# Nanobody mutations against a CsgH-like protein from Oricola

The target was the CsgH-like domain-containing protein from Oricola: MASGALAQSQVQILCEARIERAGDMLDIHGWVQTDQPATVDYTMTVTTIAAANIGSTAQRGTISLDPNTPQRTSQVTVNVTEDGFYEAELDARERLTGNSCSSKATSQGQ

The starting nanobody, numbered sequentially rather than by an antibody scheme, was: QVQLQESGGGLVQAGGSLTLSCAVSGLTSSINFMGWFRQAPGKEREFVAAIRVRDGTTYYTDSVKGRFTISRDNAKNTVFLQMNSLKPEDTAVYYCAANLRPSDSDSDNSVGPLYWGQGTQVTVSS

Co-folded model of the target and the binder:
């Protein structure tokens, strides 16, 4: 088989933003997986809507993935407040073919 | 940066309705959320309603659910707050706010700034 004659095939990328409650805290993180070895850049944007403010932050990272082996992004931990709304958006792009994935999760305080 | 100007405030009797508008200008392509907050005399500013610009998802504080509706006209960069079944407790200065997306720079940790309008007075008489 003449692999050197072919252009790089598409890399399939999957991702999921997750918000998990642990007591008085939310653990916000993501999972990323590719079907081929890939380097993935990601941004996790967390928005909090509460009381007197709308706040948003972005955390960025880079992950080297083995095929079909999901890896966890960095995490953000926030305190749960009454009447708060929390939103996480994960945007990920693999470097080789430029394919991307976006995932959103939401949560509400008491 | 963005500039916000509220309008539509006024005096209204309890049970009445009022529509607030917020005109947005400046660097509007980076706006993440638009929202309304209010501040009654002697109290802290409190959240009322917000809308995510990208997809129109809305959030409301409990005391206004079912009575207030936030909406946006994408073509005109204008955000509205429709206020129905108004109560004296809704009396406040209402502020429009815009939260911008955090920068796309390579910085590991970036914050999306929040901009405020000047406020418009809503007074609900019994």
């Amino acid at each position: 088989m003449a692999s050197g004659a072919l252009a790089q095939s598409q890399v399939q990328i999957l991702c999921e933003a997750r918000i998990e409650r642990a007591g008085d805290m939310l653990d916000i993180h993501g999972w990323v997986q590719t079907d081929q070895p890939a380097t993935v850049d990601y941004t996790m944007t967390v928005t909090t809507i509460a009381a007197a403010n709308i706040g948003s932050t972005a955390q960025r990272g880079t992950i080297s993935l083995d095929p079909n082996t999901p890896q966890r992004t960095s995490q953000v931990t926030v305190n749960v407040t009454e009447d708060g709304f929390y939103e996480a958006e994960l945007d990920a792009r693999e470097r080789l073919t430029g394919n991307s994935c976006s995932s959103k999760a939401t949560s509400q305080g008491q | 940066q963005v500039q916000l100007q509220e309008s539509g405030g006024g005096l209204v009797q309890a049970g009445g309705s009022l529509t607030l508008s917020c005109a947005v200008s400046g660097l509007t392509s980076s706006i993440n959320f638009m929202g309304w907050f209010r501040q009654a005399p002697g109290k802290e500013r409190e959240f009322v309603a917000a809308i995510r610009v990208r997809d129109g998802t809305t959030y409301y504080t409990d005391s206004v659910k079912g009575r207030f509706t936030i909406s946006r006209d994408n073509a005109k960069n204008t955000v509205f707050l429709q206020m129905n079944s108004l109560k004296p407790e809704d009396t406040a200065v209402y502020y429009c706010a815009a939260n911008l997306r955090p920068s796309d720079s390579d910085s590991d940790n970036s914050v999306g700034p929040l901009y405020w309008g000047q406020g418009t007075q809503v007074t609900v008489s019994s």

Nothing was measured experimentally; all structures and binding effects are computational predictions.

## 1. Ser110→Met

I'd call Ser110→Met neutral for predicted binding. This CDR3 residue kept its backbone hydrogen bond to target Ala58, while its side chain traded a hydrogen bond to target Arg60 for packing against both residues. Binder Ser103 also lost its bond to Arg60. The starting design remained the baseline.

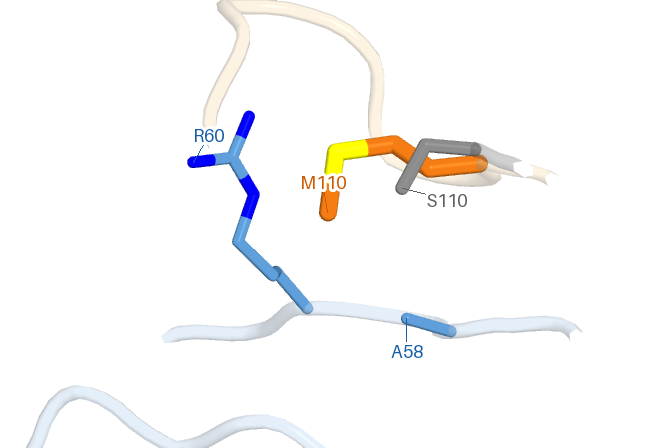
Ser110→Met beside target Ala58 and Arg60, with the old side chain gray, the new one orange and target residues blue. Dashes in these pictures mark polar contacts in a single prediction; only those that persist from model to model count as bonds in the text.

## 2. Asp104→Thr and Ser110→Ile

With Asp104→Thr and Ser110→Ile in CDR3, the candidate was predicted to bind about as strongly as the baseline, and was not kept. Position 104 only grazed target Arg60 either way. Ile110 gave up serine's bond to Arg60 but retained the backbone pairing with target Ala58, which needs no particular side chain.

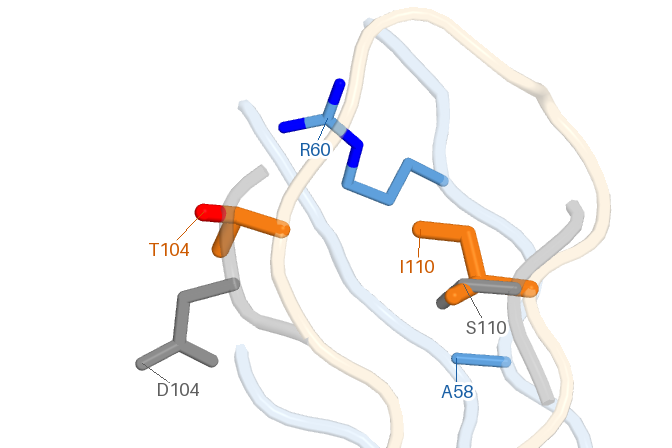
Ser110→Ile and Asp104→Thr near target Ala58 and Arg60.

## 3. Asn32→Ser and Phe33→Leu

Given Asn32→Ser and Phe33→Leu in CDR1, the model expected diminished binding. Ser32 lacked asparagine's hydrogen bond to target Thr47. Phenylalanine had covered target Thr47, Ile49 and Ile54, whereas leucine met Ile54 and Gly55. The pose shifted, breaking binder Asp55's salt bridge to target Lys104. Shrinking both neighbours may have unseated the loop, and the pair was dropped.

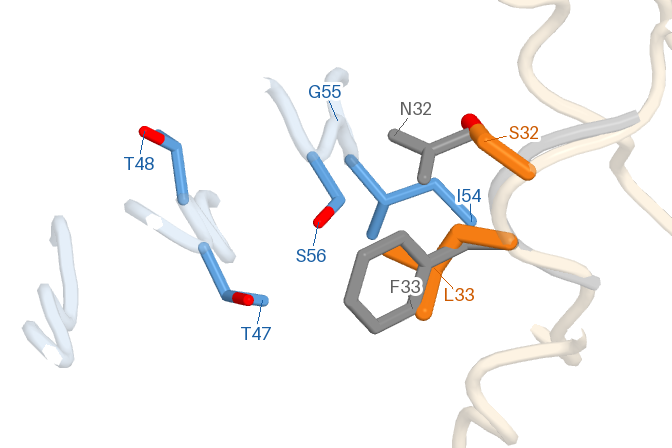
Phe33→Leu and Asn32→Ser, with the old binder laid onto the new pose, near target Thr47, Ile54, Gly55 and Ser56.

## 4. Asn99→Leu

For Asn99→Leu, the calculation gave tighter binding. This CDR3 asparagine had rested against target Ile54 and hydrogen-bonded to Ser56; leucine lay across Ile54 and Gly55. I infer that covering this nonpolar stretch of strand was worth more than the polar bond. Framework Arg45 also gained a bond to target Ala52's backbone, while binder Asn32 lost its bond to Thr47. This became the baseline.

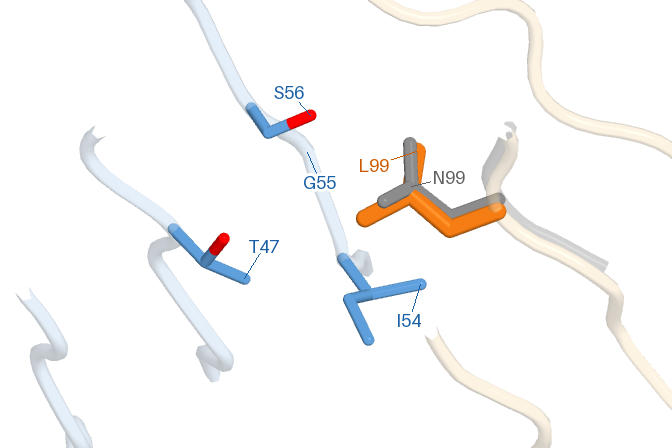
Asn99→Leu among target Thr47, Ile54, Gly55 and Ser56.

## 5. Phe33→His and Asn109→Glu

With Phe33→His and Asn109→Glu, the complex was predicted to form more readily. Histidine preserved the ring's contacts with target Thr47, Ile54 and Glu87 and added a hydrogen bond to Glu87. A polar ring plausibly suits this border between nonpolar and acidic surface. In CDR3, Glu109 settled against target Gln59, which asparagine had only brushed. Neither mutation could be credited alone, and both entered the baseline.

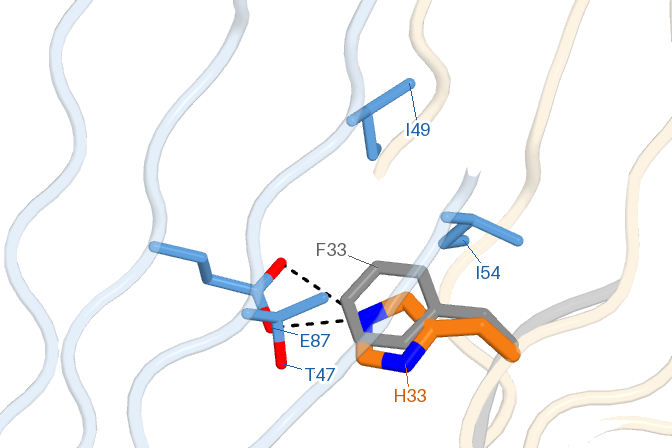
Phe33→His with target Thr47, Ile49, Ile54 and Glu87.

## 6. Thr57→Trp, Tyr59→Ile and Leu100→Gln

I'd call Thr57→Trp, Tyr59→Ile and Leu100→Gln a heavy loser for predicted binding. In CDR2, Trp57 exchanged a hydrogen bond to target Lys104 for contact with Phe85. Ile59 still reached Phe85 but lost tyrosine's packing against target Ile49 and its hydrogen bond to Glu87. Position 100 stayed marginal, so the CDR2 mutations seem the likelier cause. All were discarded.

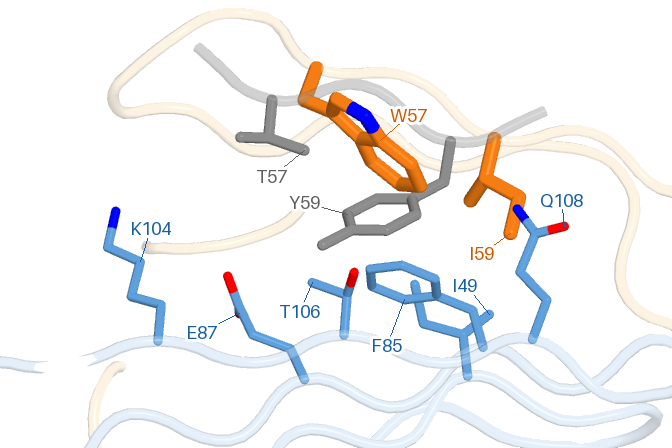
Tyr59→Ile and Thr57→Trp near target Ile49, Phe85, Glu87 and Lys104.

## 7. Arg52→Asn, Val53→Trp and Ser110→Asp

The candidate carrying Arg52→Asn, Val53→Trp and Ser110→Asp was predicted to bind more strongly than the baseline, and replaced it. Arg52 in CDR2 had formed salt bridges with target Glu87 and Glu89, but sat against the like charge of Lys104. Neutral asparagine bonded to Glu87 without that conflict, and binder Arg101 took up Glu89.

Asp110 added a salt bridge to target Arg60, while position 53 made no persistent contact before or after. Better charge matching is a reasonable reading, though no mutation was isolated.

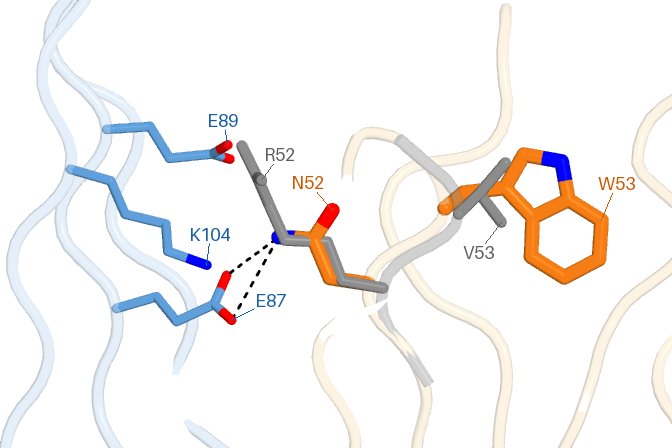
Arg52→Asn and Val53→Trp, shown with target Glu87, Glu89 and Lys104.

## 8. Gly112→His

Given Gly112→His, the model expected essentially unaltered binding. The CDR3 backbone still paired with target Ser56, and histidine added a hydrogen bond there and lay along Ser56, Thr57 and Ala58. Losses elsewhere, including binder Arg101's salt bridge to target Glu89, may have offset this. The baseline stood.

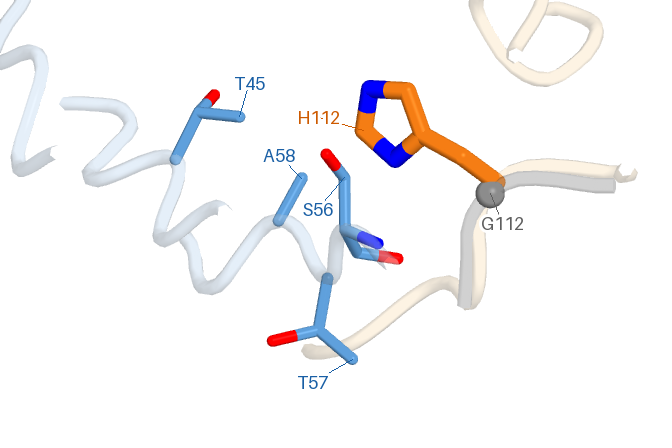
Gly112→His beside target Ser56, Thr57 and Ala58.

## 9. Ala50→Gly and Leu114→His

Computed binding for Ala50→Gly with Leu114→His was far weaker. Ala50 in CDR2 had lightly touched target Ile49 and Ile54, and Leu114 in CDR3 had leaned on Ile54; neither replacement held a contact. Framework Phe37 and Arg45 also let go of target Ala52. The pair probably loosened the hydrophobic enclosure of this target hairpin, and was rejected.

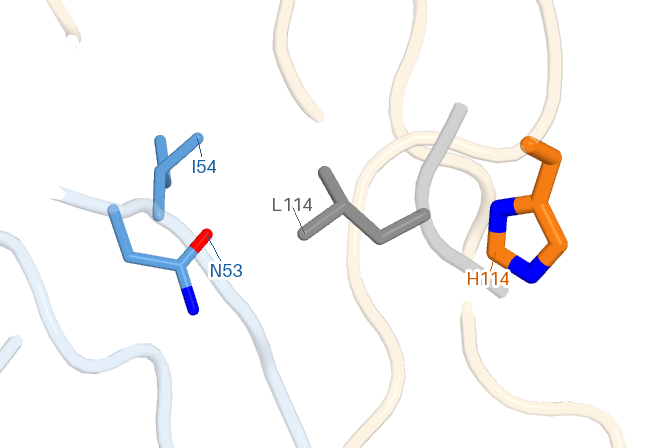
Leu114→His near target Asn53 and Ile54.

## 10. Glu109→Met

With Glu109→Met, the complex was expected to form about as readily. In this baseline, glutamate only skimmed target Ala58, and methionine skimmed Thr57 instead. The position looked peripheral, with little need for its charge. Glutamate stayed.

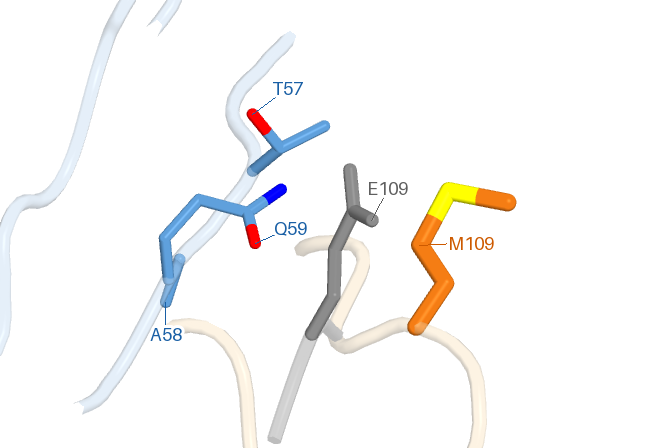
Glu109→Met near target Thr57, Ala58 and Gln59.

## 11. Asn32→Lys, His33→Tyr and Glu109→Tyr

I'd call Asn32→Lys, His33→Tyr and Glu109→Tyr a clear loser, with a large predicted drop in binding. Lys32 traded the bond to target Thr47 for salt bridges with Glu87 and Glu89. Tyr33 kept histidine's contacts and added target Ile49, while Tyr109 met target Thr57 and Gln59.

However, binder Arg54, Tyr59 and Asp104 lost polar links to target Asp91, Glu87 and Arg60, respectively. The larger side chains may have disturbed an established network, and none was kept.

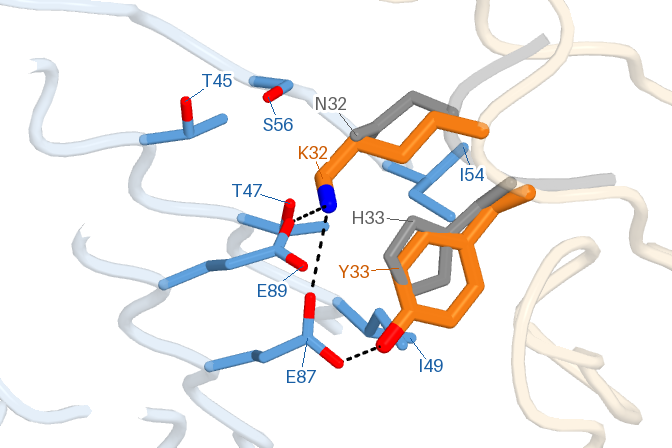
His33→Tyr and Asn32→Lys with target Thr47, Ile49, Glu87 and Glu89.

## 12. Thr57→Arg and Asp110→Phe

The Thr57→Arg and Asp110→Phe candidate was predicted to bind far less strongly than the baseline, and was dropped. Arg57 lost the bond to target Lys104 and contacted Thr106, potentially bringing positive charge near that lysine. Phe110 kept the backbone pairing with target Ala58 but replaced the Arg60 salt bridge with packing. Hydrophobic residues had been tolerated at 110 earlier, so I suspect Arg57, without proof.

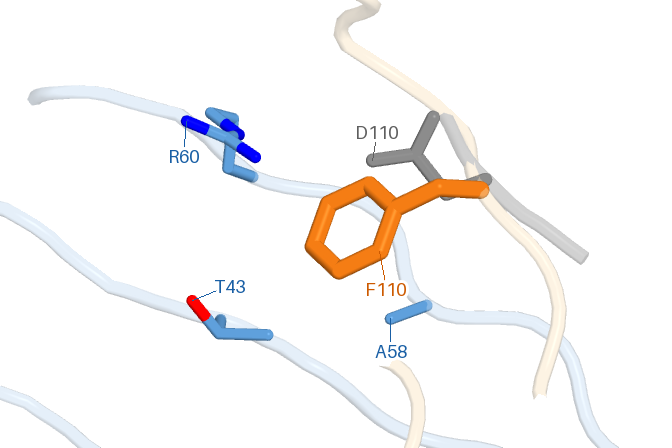
Asp110→Phe beside target Thr43, Ala58 and Arg60.

## 13. Thr57→His and Ser103→Glu

Given Thr57→His and Ser103→Glu, the model expected little change in binding, and the baseline stood. His57 merely brushed target Lys104, and Glu103 merely brushed target Arg60, where each predecessor had made a hydrogen bond. Those bonds appeared dispensable, suggesting that any trouble from tryptophan or arginine at 57 lay in bulk or charge.

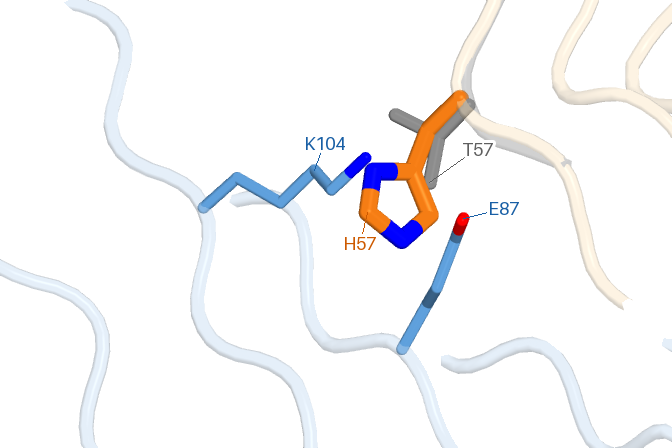
Thr57→His near target Glu87 and Lys104.

## 14. Asn32→Val

For Asn32→Val, computed binding was weaker, so asparagine stayed. The hydrogen bond to target Thr47 disappeared, as did the salt bridges from binder Arg101 to target Glu89 and binder Asp104 to target Arg60. The Thr47 bond had been lost before without penalty, so a branched, nonpolar side chain may simply fit this polar spot poorly.

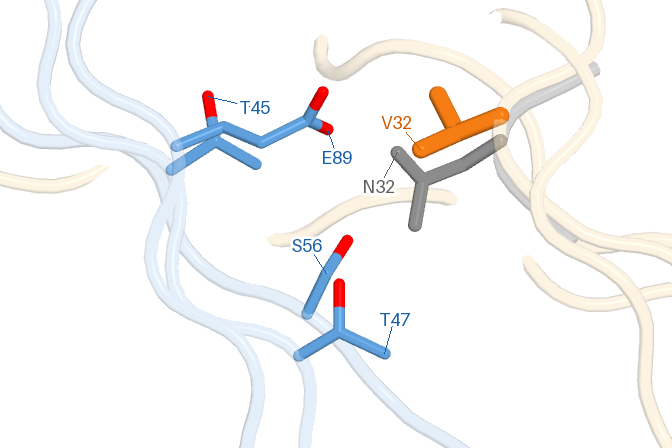
Asn32→Val near target Thr45, Thr47, Ser56 and Glu89.

## 15. Asn32→Ser and Asp104→Leu

With Asn32→Ser and Asp104→Leu, the complex was predicted to form about as readily. Ser32 lost the bond to target Thr47. Leu104 swapped a salt bridge with target Arg60 for packing against Ala58 and Arg60 and a backbone hydrogen bond. Binder Asp108 took over pairing with the arginine's charge as Asp110 released it, perhaps compensating. The baseline was unchanged.

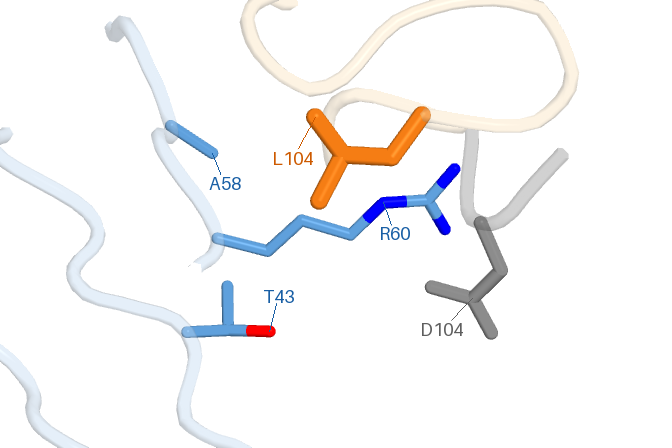
Asp104→Leu with target Thr43, Ala58 and Arg60.

## 16. Ser103→Gly and Asp110→Ser

I'd call Ser103→Gly with Asp110→Ser neutral for predicted binding, and it was not adopted. Gly103 preserved the backbone bond to target Arg60. Ser110 still paired with target Ala58 and made a hydrogen bond to Arg60 in place of the salt bridge. This suggests Asp110 was not the main source of candidate 7's gain.

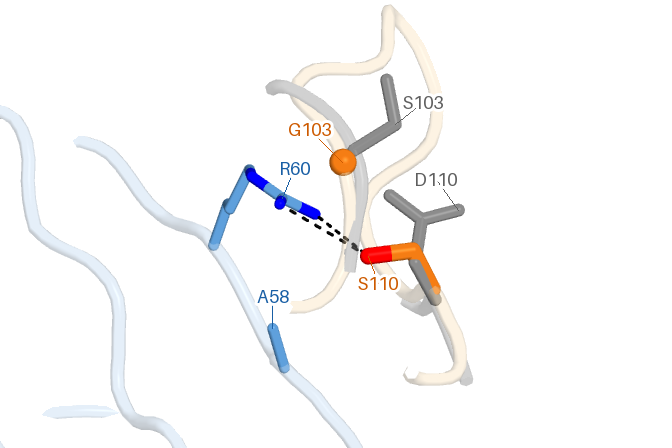
Asp110→Ser and Ser103→Gly beside target Ala58 and Arg60.

## 17. Asn32→Ser and Ser103→Gly

The Asn32→Ser and Ser103→Gly candidate was predicted to bind about as strongly as the baseline, which stayed. Gly103 again held target Arg60 through its backbone. The hydrogen bond and salt bridges lost with Val32 vanished here too, so those losses alone cannot explain valine's result. Serine's tolerance also points toward Leu33 as the likelier problem in candidate 3, although the background differed.

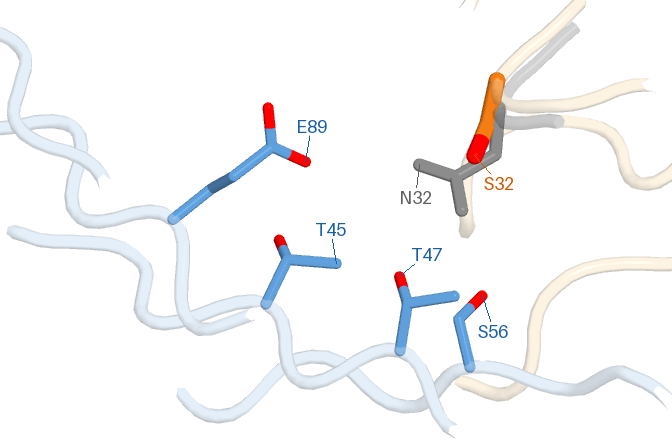
Asn32→Ser near target Thr45, Thr47, Ser56 and Glu89.

## 18. Asn32→Asp, Arg54→Phe and Leu99→Met

Given Asn32→Asp, Arg54→Phe and Leu99→Met, the model expected diminished binding. Met99 retained leucine's contacts with target Ile54, Gly55 and Ser56, but Asp32 only grazed target Thr47. Phe54 in CDR2 forfeited arginine's salt bridges to target Glu89 and Asp91, and binder Arg101 also left Glu89. Removing positive charge and adding negative charge near an acidic patch probably hurt. The candidate was rejected.

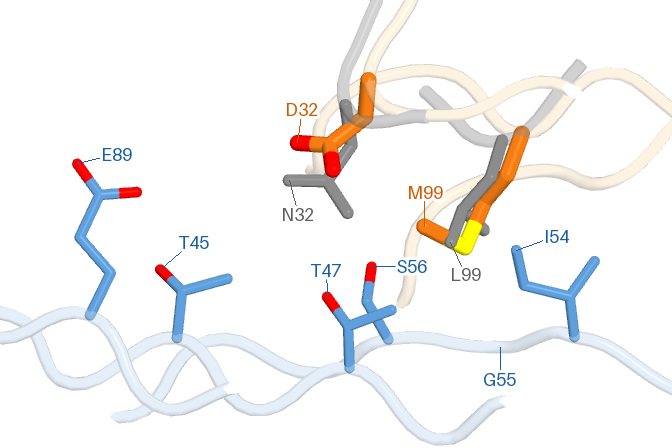
Leu99→Met and Asn32→Asp near target Thr47, Ile54, Gly55, Ser56 and Glu89.

## The final design and what the target wants

Candidate 7 was the best overall, carrying Phe33→His, Arg52→Asn, Val53→Trp, Asn99→Leu, Asn109→Glu and Ser110→Asp. Its interface was confidently modelled and its predicted binding far better than at the start.

Its sequence was: QVQLQESGGGLVQAGGSLTLSCAVSGLTSSINHMGWFRQAPGKEREFVAAINWRDGTTYYTDSVKGRFTISRDNAKNTVFLQMNSLKPEDTAVYYCAALLRPSDSDSDEDVGPLYWGQGTQVTVSS

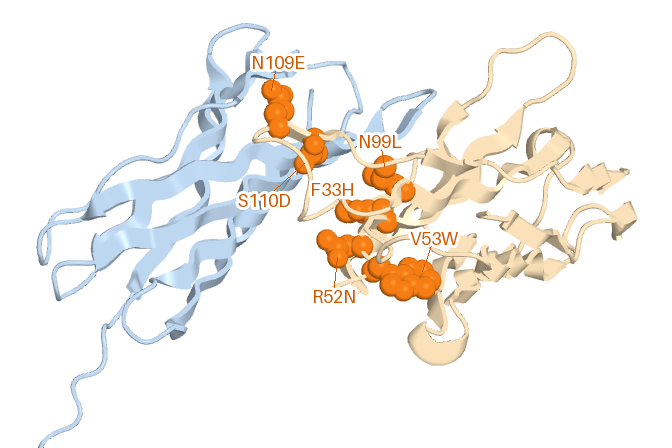
The final complex, with the target pale blue, the binder pale orange and side chains that differ from the start as orange spheres.

The predictions favored hydrophobic cover for the target hairpin from Ile49 to Gly55, supplied by binder Phe37, Phe47, Leu99 and Leu114. Leucine at 99 was the only mutation shown to help by itself.

Around target Glu87, they favored hydrogen-bonding partners: histidine at binder position 33, neutral asparagine at 52 and tyrosine at 59, whose ring also covered target Ile49 and Phe85. Binder Arg54 matched target Glu89 and Asp91, and binder Asp55 matched target Lys104. Position 32 was best left small, polar and uncharged.

Binder positions 108, 110 and 112 held target Arg60, Ala58 and Ser56 through backbone hydrogen bonds, and side chains along this part of CDR3 were often interchangeable. The predictions argued against valine at 32 and, from combined mutations only, against stripping the cover from target Ile54, removing binder Tyr59 or Arg54, placing tryptophan or arginine at 57, or enlarging 32 and 33 together.